Q: What is the target, and where is its site?

A: It is an S-adenosyl-L-methionine-dependent methyltransferase from an unclassified Mesorhizobium, possibly just one domain. The site is a largely hydrophobic surface of helices, loops and an exposed strand. All structures and outcomes here are computed predictions, not measurements.

Q: These are the starting sequences.

Target: MEDASPSRTALRVARLRALHQFSPQAALFRDRCALAILGEAAPNAGELSQEDEHGRRMRLFVASRDRLAEDWLSAAVRRGVRQVVVLGAGLDTFALRNPYPDLAVFEVDHPATQAWKRQRIAEAGLAEPAGAAFVPVDFERQSLAGELAAAGLKTTEPGFFIWLGVVPYLTREAIFATLGYIAGLPGSL

Starting minibinder, 63 residues, the first baseline: MEAILISSNEEFEKDLEAFLKFLKKKNPDFDEKKSRKLSKKAHKLFKKLGSDWDLAVVFDTNS

Predicted complex (target, then binder):
Amino acid sequence: MEDASPSRTALRVARLRALHQFSPQAALFRDRCALAILGEAAPNAGELSQEDEHGRRMRLFVASRDRLAEDWLSAAVRRGVRQVVVLGAGLDTFALRNPYPDLAVFEVDHPATQAWKRQRIAEAGLAEPAGAAFVPVDFERQSLAGELAAAGLKTTEPGFFIWLGVVPYLTREAIFATLGYIAGLPGSL
Amino acid sequence: MEAILISSNEEFEKDLEAFLKFLKKKNPDFDEKKSRKLSKKAHKLFKKLGSDWDLAVVFDTNS
């Protein structure tokens, strides 16, 4: 629980998503849960007016990549995809906002970060989504493949993987190992 | 199978080709051409925004 790097980044990204909801460009990515999940850590509109150009670009980058991921997921669901895996989920709120009743969501994160997220959900008065599985994985000690299979991921069916904010934490070798797992899935039948 | 690889990092093209080659080697059904096209389109957008975030990956394994 005391590894601050992933939790700090998850908090910073979540604050950017929440801050974006006050902006004139909020329509780019609306997230009704972004402020609630943060509780006392949530930004206010005044913080937006104090934003410098670097902060504005970071906020828009986060909003844009979230929008892109969810738009592409929407297209995949229309094509028949019924499972999504969110790697390094942090405080991402898609599972709480999932508009697709038949879409299974698997959230993968380090055990400490995931425990923190579940505490944040409970403290915010948000319901844990019935169609989501929380899959704690320490990528340096555990098999992603094994843990997803144990959680019920159907590797012979189509899937969609979202992995945002990766590089600050992982070696290049670890990134390629995760990509290799995904690429090796038999869903290409 | 296809992926969008998103980065504002100036070394993006080197990383992109390495990732695409790796993915194609691991899965011959990986659509390298479409993935490169989508990733380069996304990169142009995100390069204008600038960021400390170097890589985001979105996969669609739909067969």

How does a mutant with the binder mutations L49I, S51A and A56D fare?

A: It is predicted to bind better and becomes the baseline. In the binder's second helix, I49 keeps leucine's contact with target L60 and adds R57 and F61. Loop residue A51 rests against target R57, M58 and F61, where serine had no steady partner. In the second strand, D56 still touches target L164 but adds a salt bridge to R65 and a hydrogen bond to the G165 backbone. Any of these gains could be responsible.

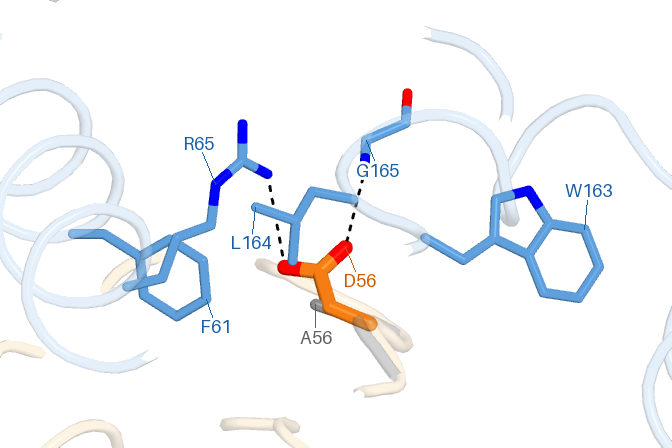
A56D, with the old side chain gray, the new one orange, and target residues including R65, L164 and G165 blue. Dashes in these pictures mark polar contacts in a single prediction; the text counts only contacts that most of the models share.

Q: What does D52S do in the binder's loop?

A: It is predicted to impair binding and is dropped. Aspartate only grazes target M58, and serine only grazes F61, so the contacts do not explain the result.

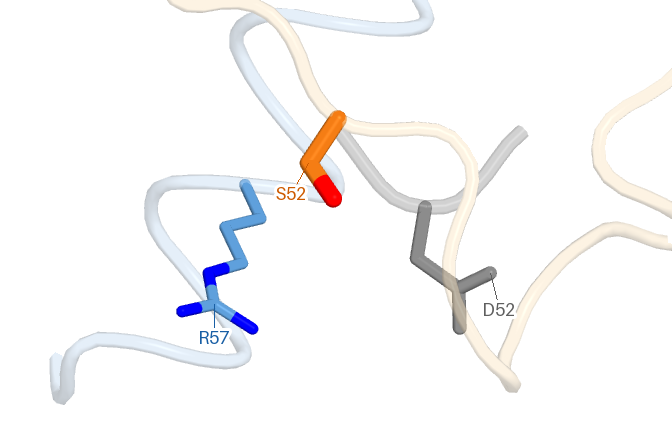
D52S near target R57, with the old binder laid onto the new pose.

Q: And N62S, near the binder's C-terminus?

A: The calculation favors it, so it joins the baseline. Serine stays against target P158 but gives up asparagine's hydrogen bond to the R79 backbone. Elsewhere, binder F19 gains target I175, while binder F59 trades target F161 for A183. The benefit may come from this resettling.

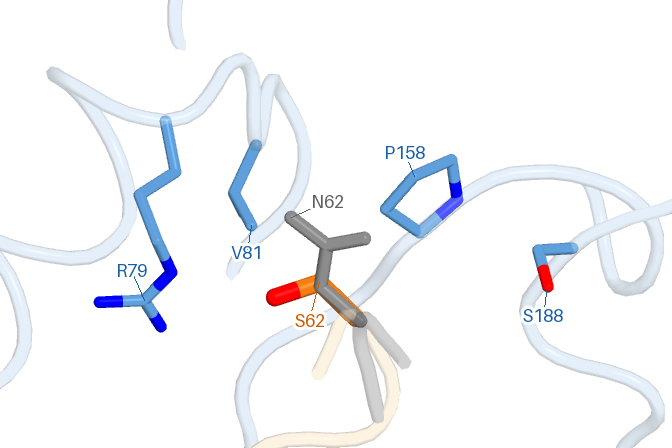
N62S among target R79, V81, P158 and S188.

Q: What about D52W, D56E and V58E together?

A: This mutant is predicted to bind far worse and is set aside. It has no reliable pose from which to read new contacts. In the baseline, binder D52 hardly meets the target, D56 pairs with target R65, and strand residue V58 lies against target A69, W72 and F160. A charge in that hydrophobic patch is a plausible, unisolated cause.

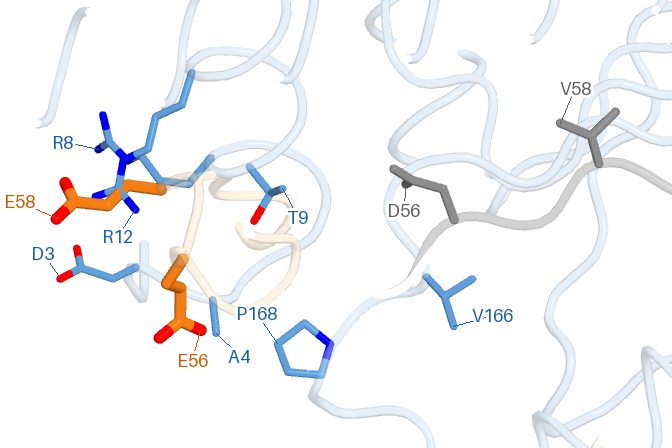
V58E and D56E, with the mutant laid onto the baseline's pose and target residues including R8, R12, V166 and P168 drawn.

Q: How do I4V and L23A compare with the baseline?

A: They are expected to reduce affinity greatly, and neither is kept. V4, in the binder's first strand, still meets target W72. In its first helix, A23 loses leucine's contact with target L179 and merely brushes A183. Both side chains shrink, which probably loosens the hydrophobic packing.

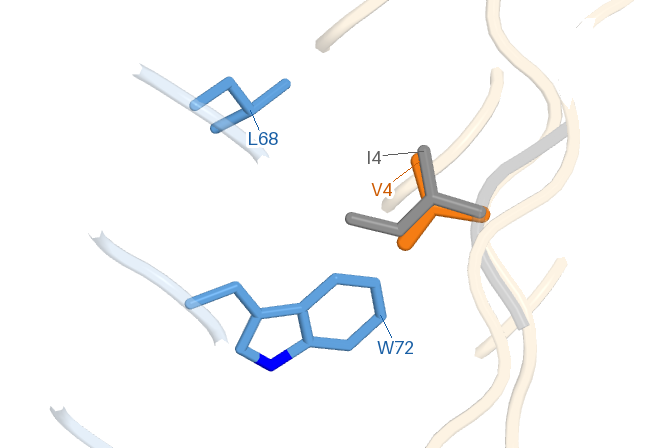
I4V beside target L68 and W72.

Q: What happens with I4Y?

A: It is strongly disfavored by the calculation, and the baseline stands. Tyrosine lies against target W72 as isoleucine does, but contacts shift elsewhere, and binder F19 loses target I175 and F176. The bulky ring may disturb how the first helix sits.

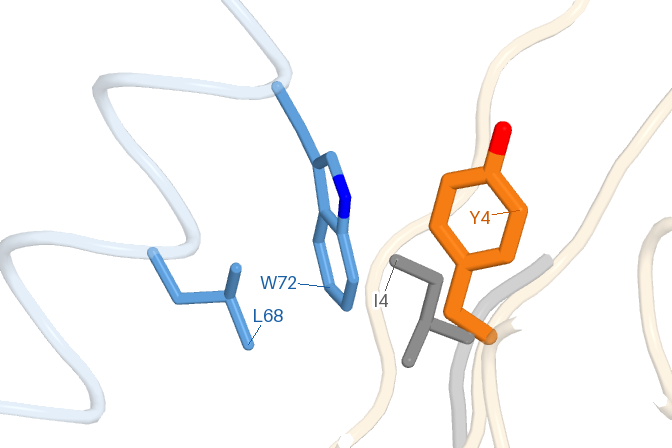
I4Y next to target L68 and W72.

Q: What if D52S is combined with F59I?

A: The pair is predicted to improve binding, and both are carried forward. Binder residue 52 skims target M58 before and after. In the second strand, I59 retains the backbone hydrogen bond to target F161 and contact with I182, but loses A183. Binder M1 and N27 gain hydrogen bonds to the backbone of target L189 and S188, respectively. Given the earlier D52S result, the smaller side chain at 59 is the likelier contributor, though it is not tested alone.

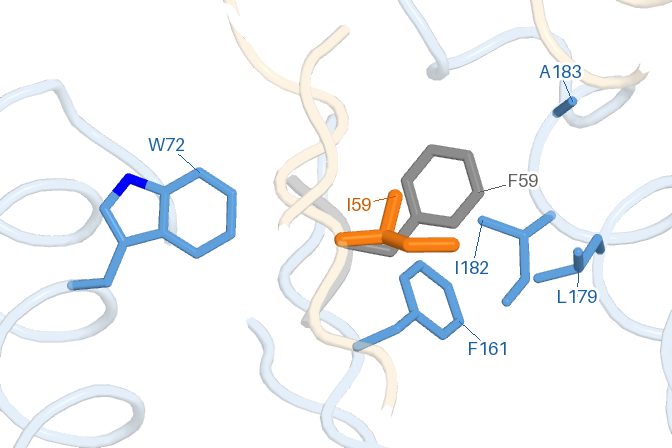
F59I among target W72, F161, L179, I182 and A183.

Q: How do A51K and T61D fare?

A: Together they are predicted to impair binding severely and are not kept. K51 has no steady contact, whereas alanine nestles against target R57, M58 and F61. In the binder's tail, D61 keeps a backbone hydrogen bond to target G159 but loses threonine's other bonds, to G159 and L189, and its packing against F161 and S188. The pose also shifts. Charged side chains may fit these spots poorly, but their effects cannot be separated.

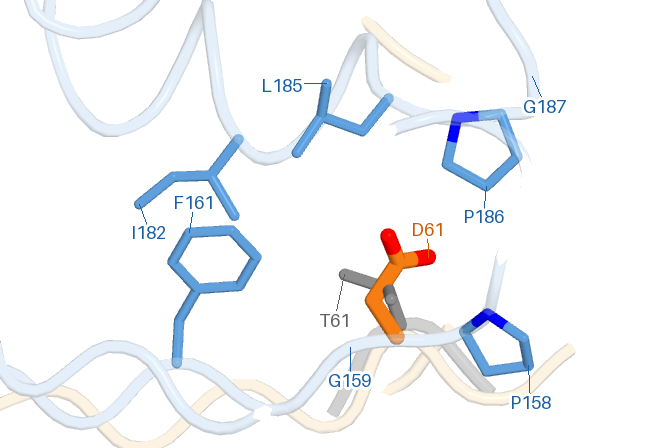
T61D with target residues including P158, G159, F161 and I182.

Q: And I4Y with K26V and D56E?

A: The mutant is predicted to bind much worse, leaving the baseline unchanged. Y4 still meets target W72, and E56 preserves aspartate's contacts, including the salt bridge to target R65. In the first helix, V26 sits against target G180 and A183, which lysine barely reaches. I4Y could account for the drop, given its result alone, so the other mutations remain hard to judge.

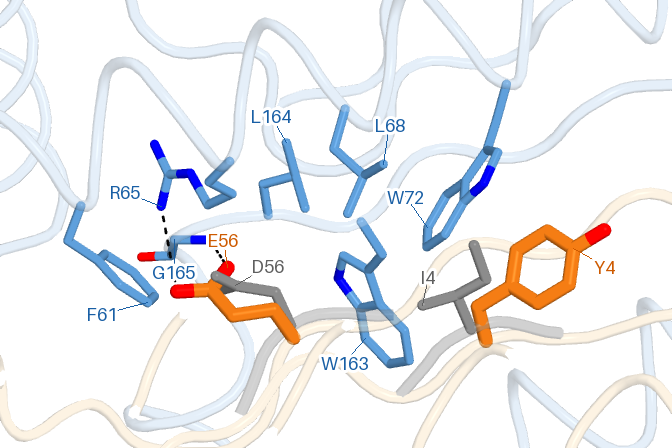
D56E and I4Y with target residues including R65, L68, W72 and L164.

Q: What does L23W do?

A: It is expected to reduce affinity sharply and is discarded. The side chain moves off target L179 and onto I182 and A183, while binder M1 and N27 lose their hydrogen bonds to target L189 and S188. Tryptophan may be too large to take leucine's place without displacing its neighbors.

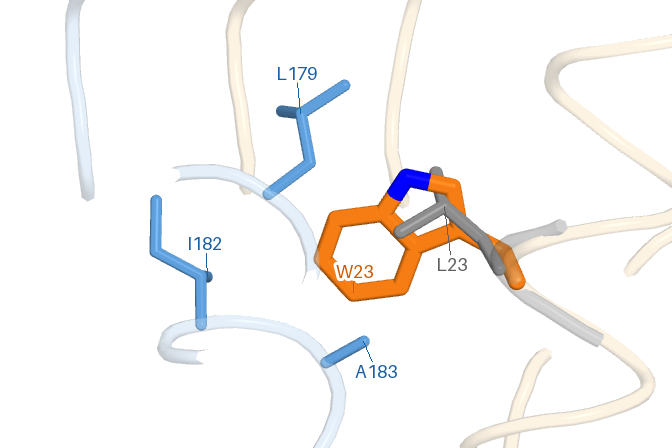
L23W alongside target L179, I182 and A183.

Q: What about I6M, in the binder's first strand?

A: The calculation disfavors it, so I6 stays. Methionine contacts target R65 and L68 instead of F61, and binder M1, N27 and D29 lose contacts with the target's S188–L189 end. The longer, flexible chain may seat the binder slightly differently.

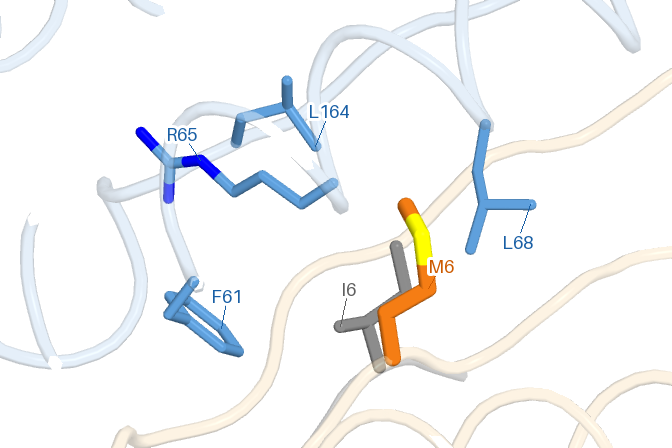
I6M near target F61, R65, L68 and L164.

Q: How does M1N turn out?

A: It is predicted to bind far worse and is not adopted. The binder's N-terminal methionine lies against target A183 and makes a backbone hydrogen bond with L189. Asparagine replaces these with a hydrogen bond to the S188 backbone, and binder D29 and T61 also lose target L189. A hydrophobic side chain seems to help secure this corner.

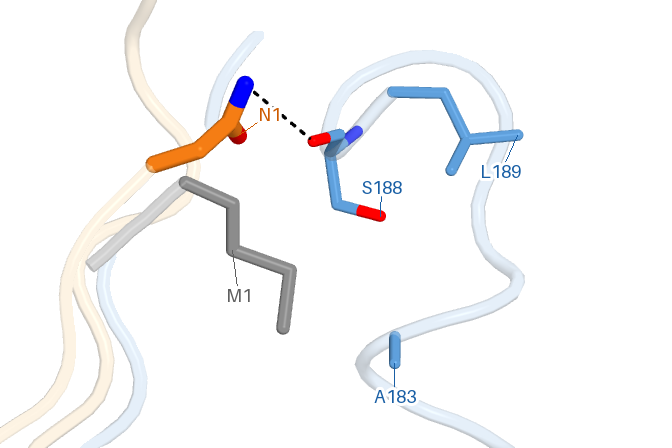
M1N beside target A183, S188 and L189.

Q: And V57I, in the binder's second strand?

A: It is expected to enhance affinity and enters the baseline. Isoleucine preserves the backbone hydrogen bond to target W163 and adds packing against W163, V167 and L179. Binder W53 also gains target G165 and P168. The extra carbon appears to fill hydrophobic space that valine leaves open.

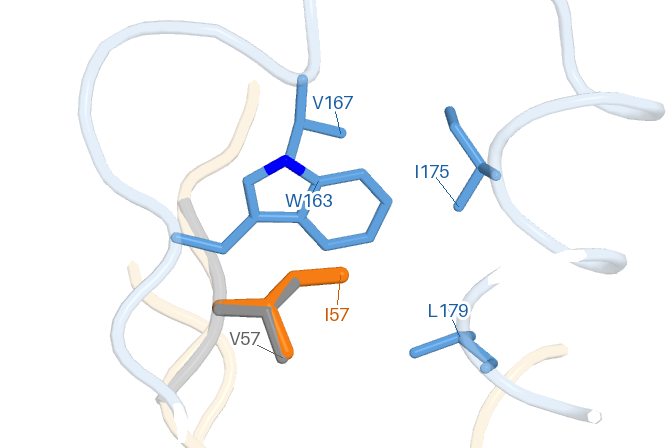
V57I among target W163, V167, I175 and L179.

Q: What happens with I6V and I57V?

A: This mutant is strongly disfavored by the calculation and is dropped. V6 loses target F61 and only brushes L68. V57 keeps its backbone bond but surrenders the packing against target W163, V167 and L179. Undoing V57I presumably explains part of the loss, and shortening residue 6 may add to it.

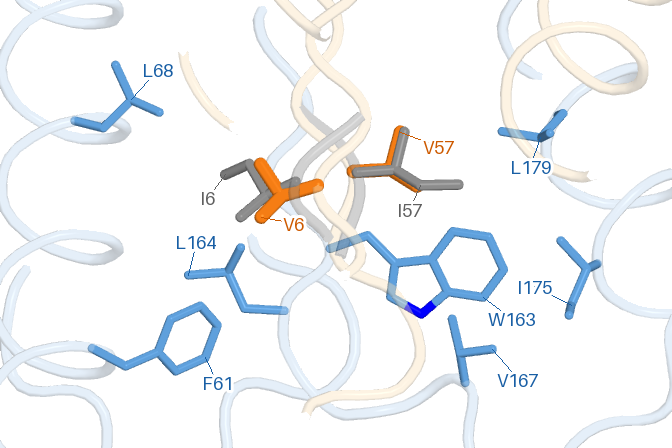
I57V and I6V with target residues including F61, L68, W163 and L179.

Q: What does I59K do?

A: It is predicted to impair binding greatly, so I59 stays. Isoleucine pairs with the target F161 backbone and lies against I182, whereas the lysine mutant has no dependable pose. Burying a charge on this nonpolar surface is probably too costly.

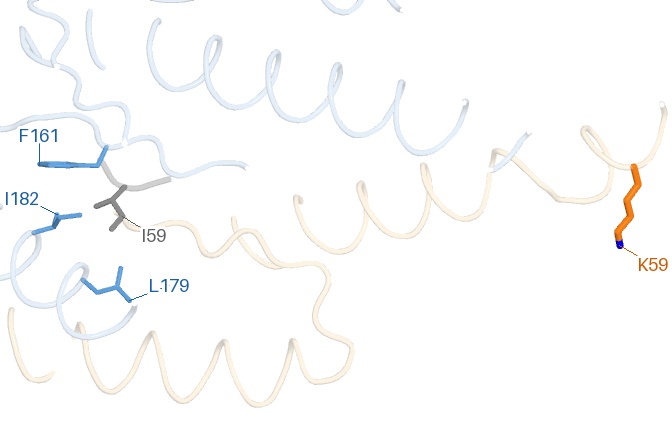
I59K near target F161, L179 and I182, with the mutant laid onto the baseline's pose.

Q: Which design is best overall?

A: The one carrying L49I, S51A, D52S, A56D, V57I, F59I and N62S. It is predicted to bind far better than the start, with a confidently modelled interface.

Its sequence: MEAILISSNEEFEKDLEAFLKFLKKKNPDFDEKKSRKLSKKAHKLFKKIGASWDLDIVIDTSS

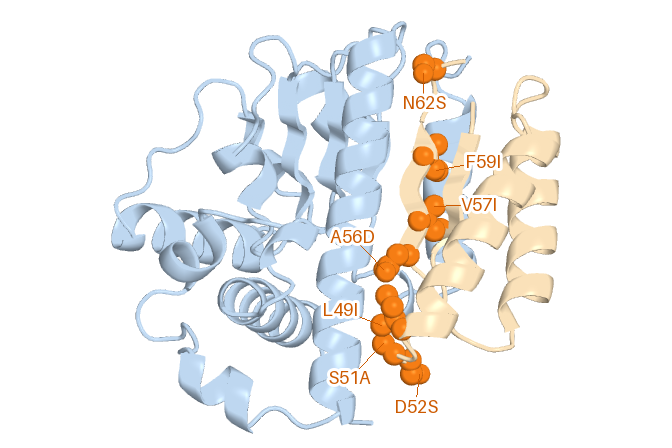
The final complex, with the target pale blue, the binder pale orange, and side chains that differ from the start as orange spheres.

Q: What does this target want from a binder?

A: The predictions favor backbone pairing of binder residues 57, 59 and 61 with target W163, F161 and G159, supported by well-sized hydrophobic side chains. Isoleucine suits binder positions 57 and 59, as well as 4 and 6, which face target W72 and F61. Binder M1 lies against target A183, and L23 against L179.

The favored design also has I49 and a small A51 against target F61, an acidic residue 56 by target R65, and serine at 62. Binder F19, F22 and F46 supply further packing, and D15 and D60 pair with target R172 and R79, though these five are untested.

The predictions argue against bulky aromatics at binder positions 4 and 23, methionine at 6, asparagine at 1 and lysine at 59. With less certainty, because the mutations come in combinations, they also discourage charges at 51, 58 and 61 and smaller side chains at 4, 6 and 23.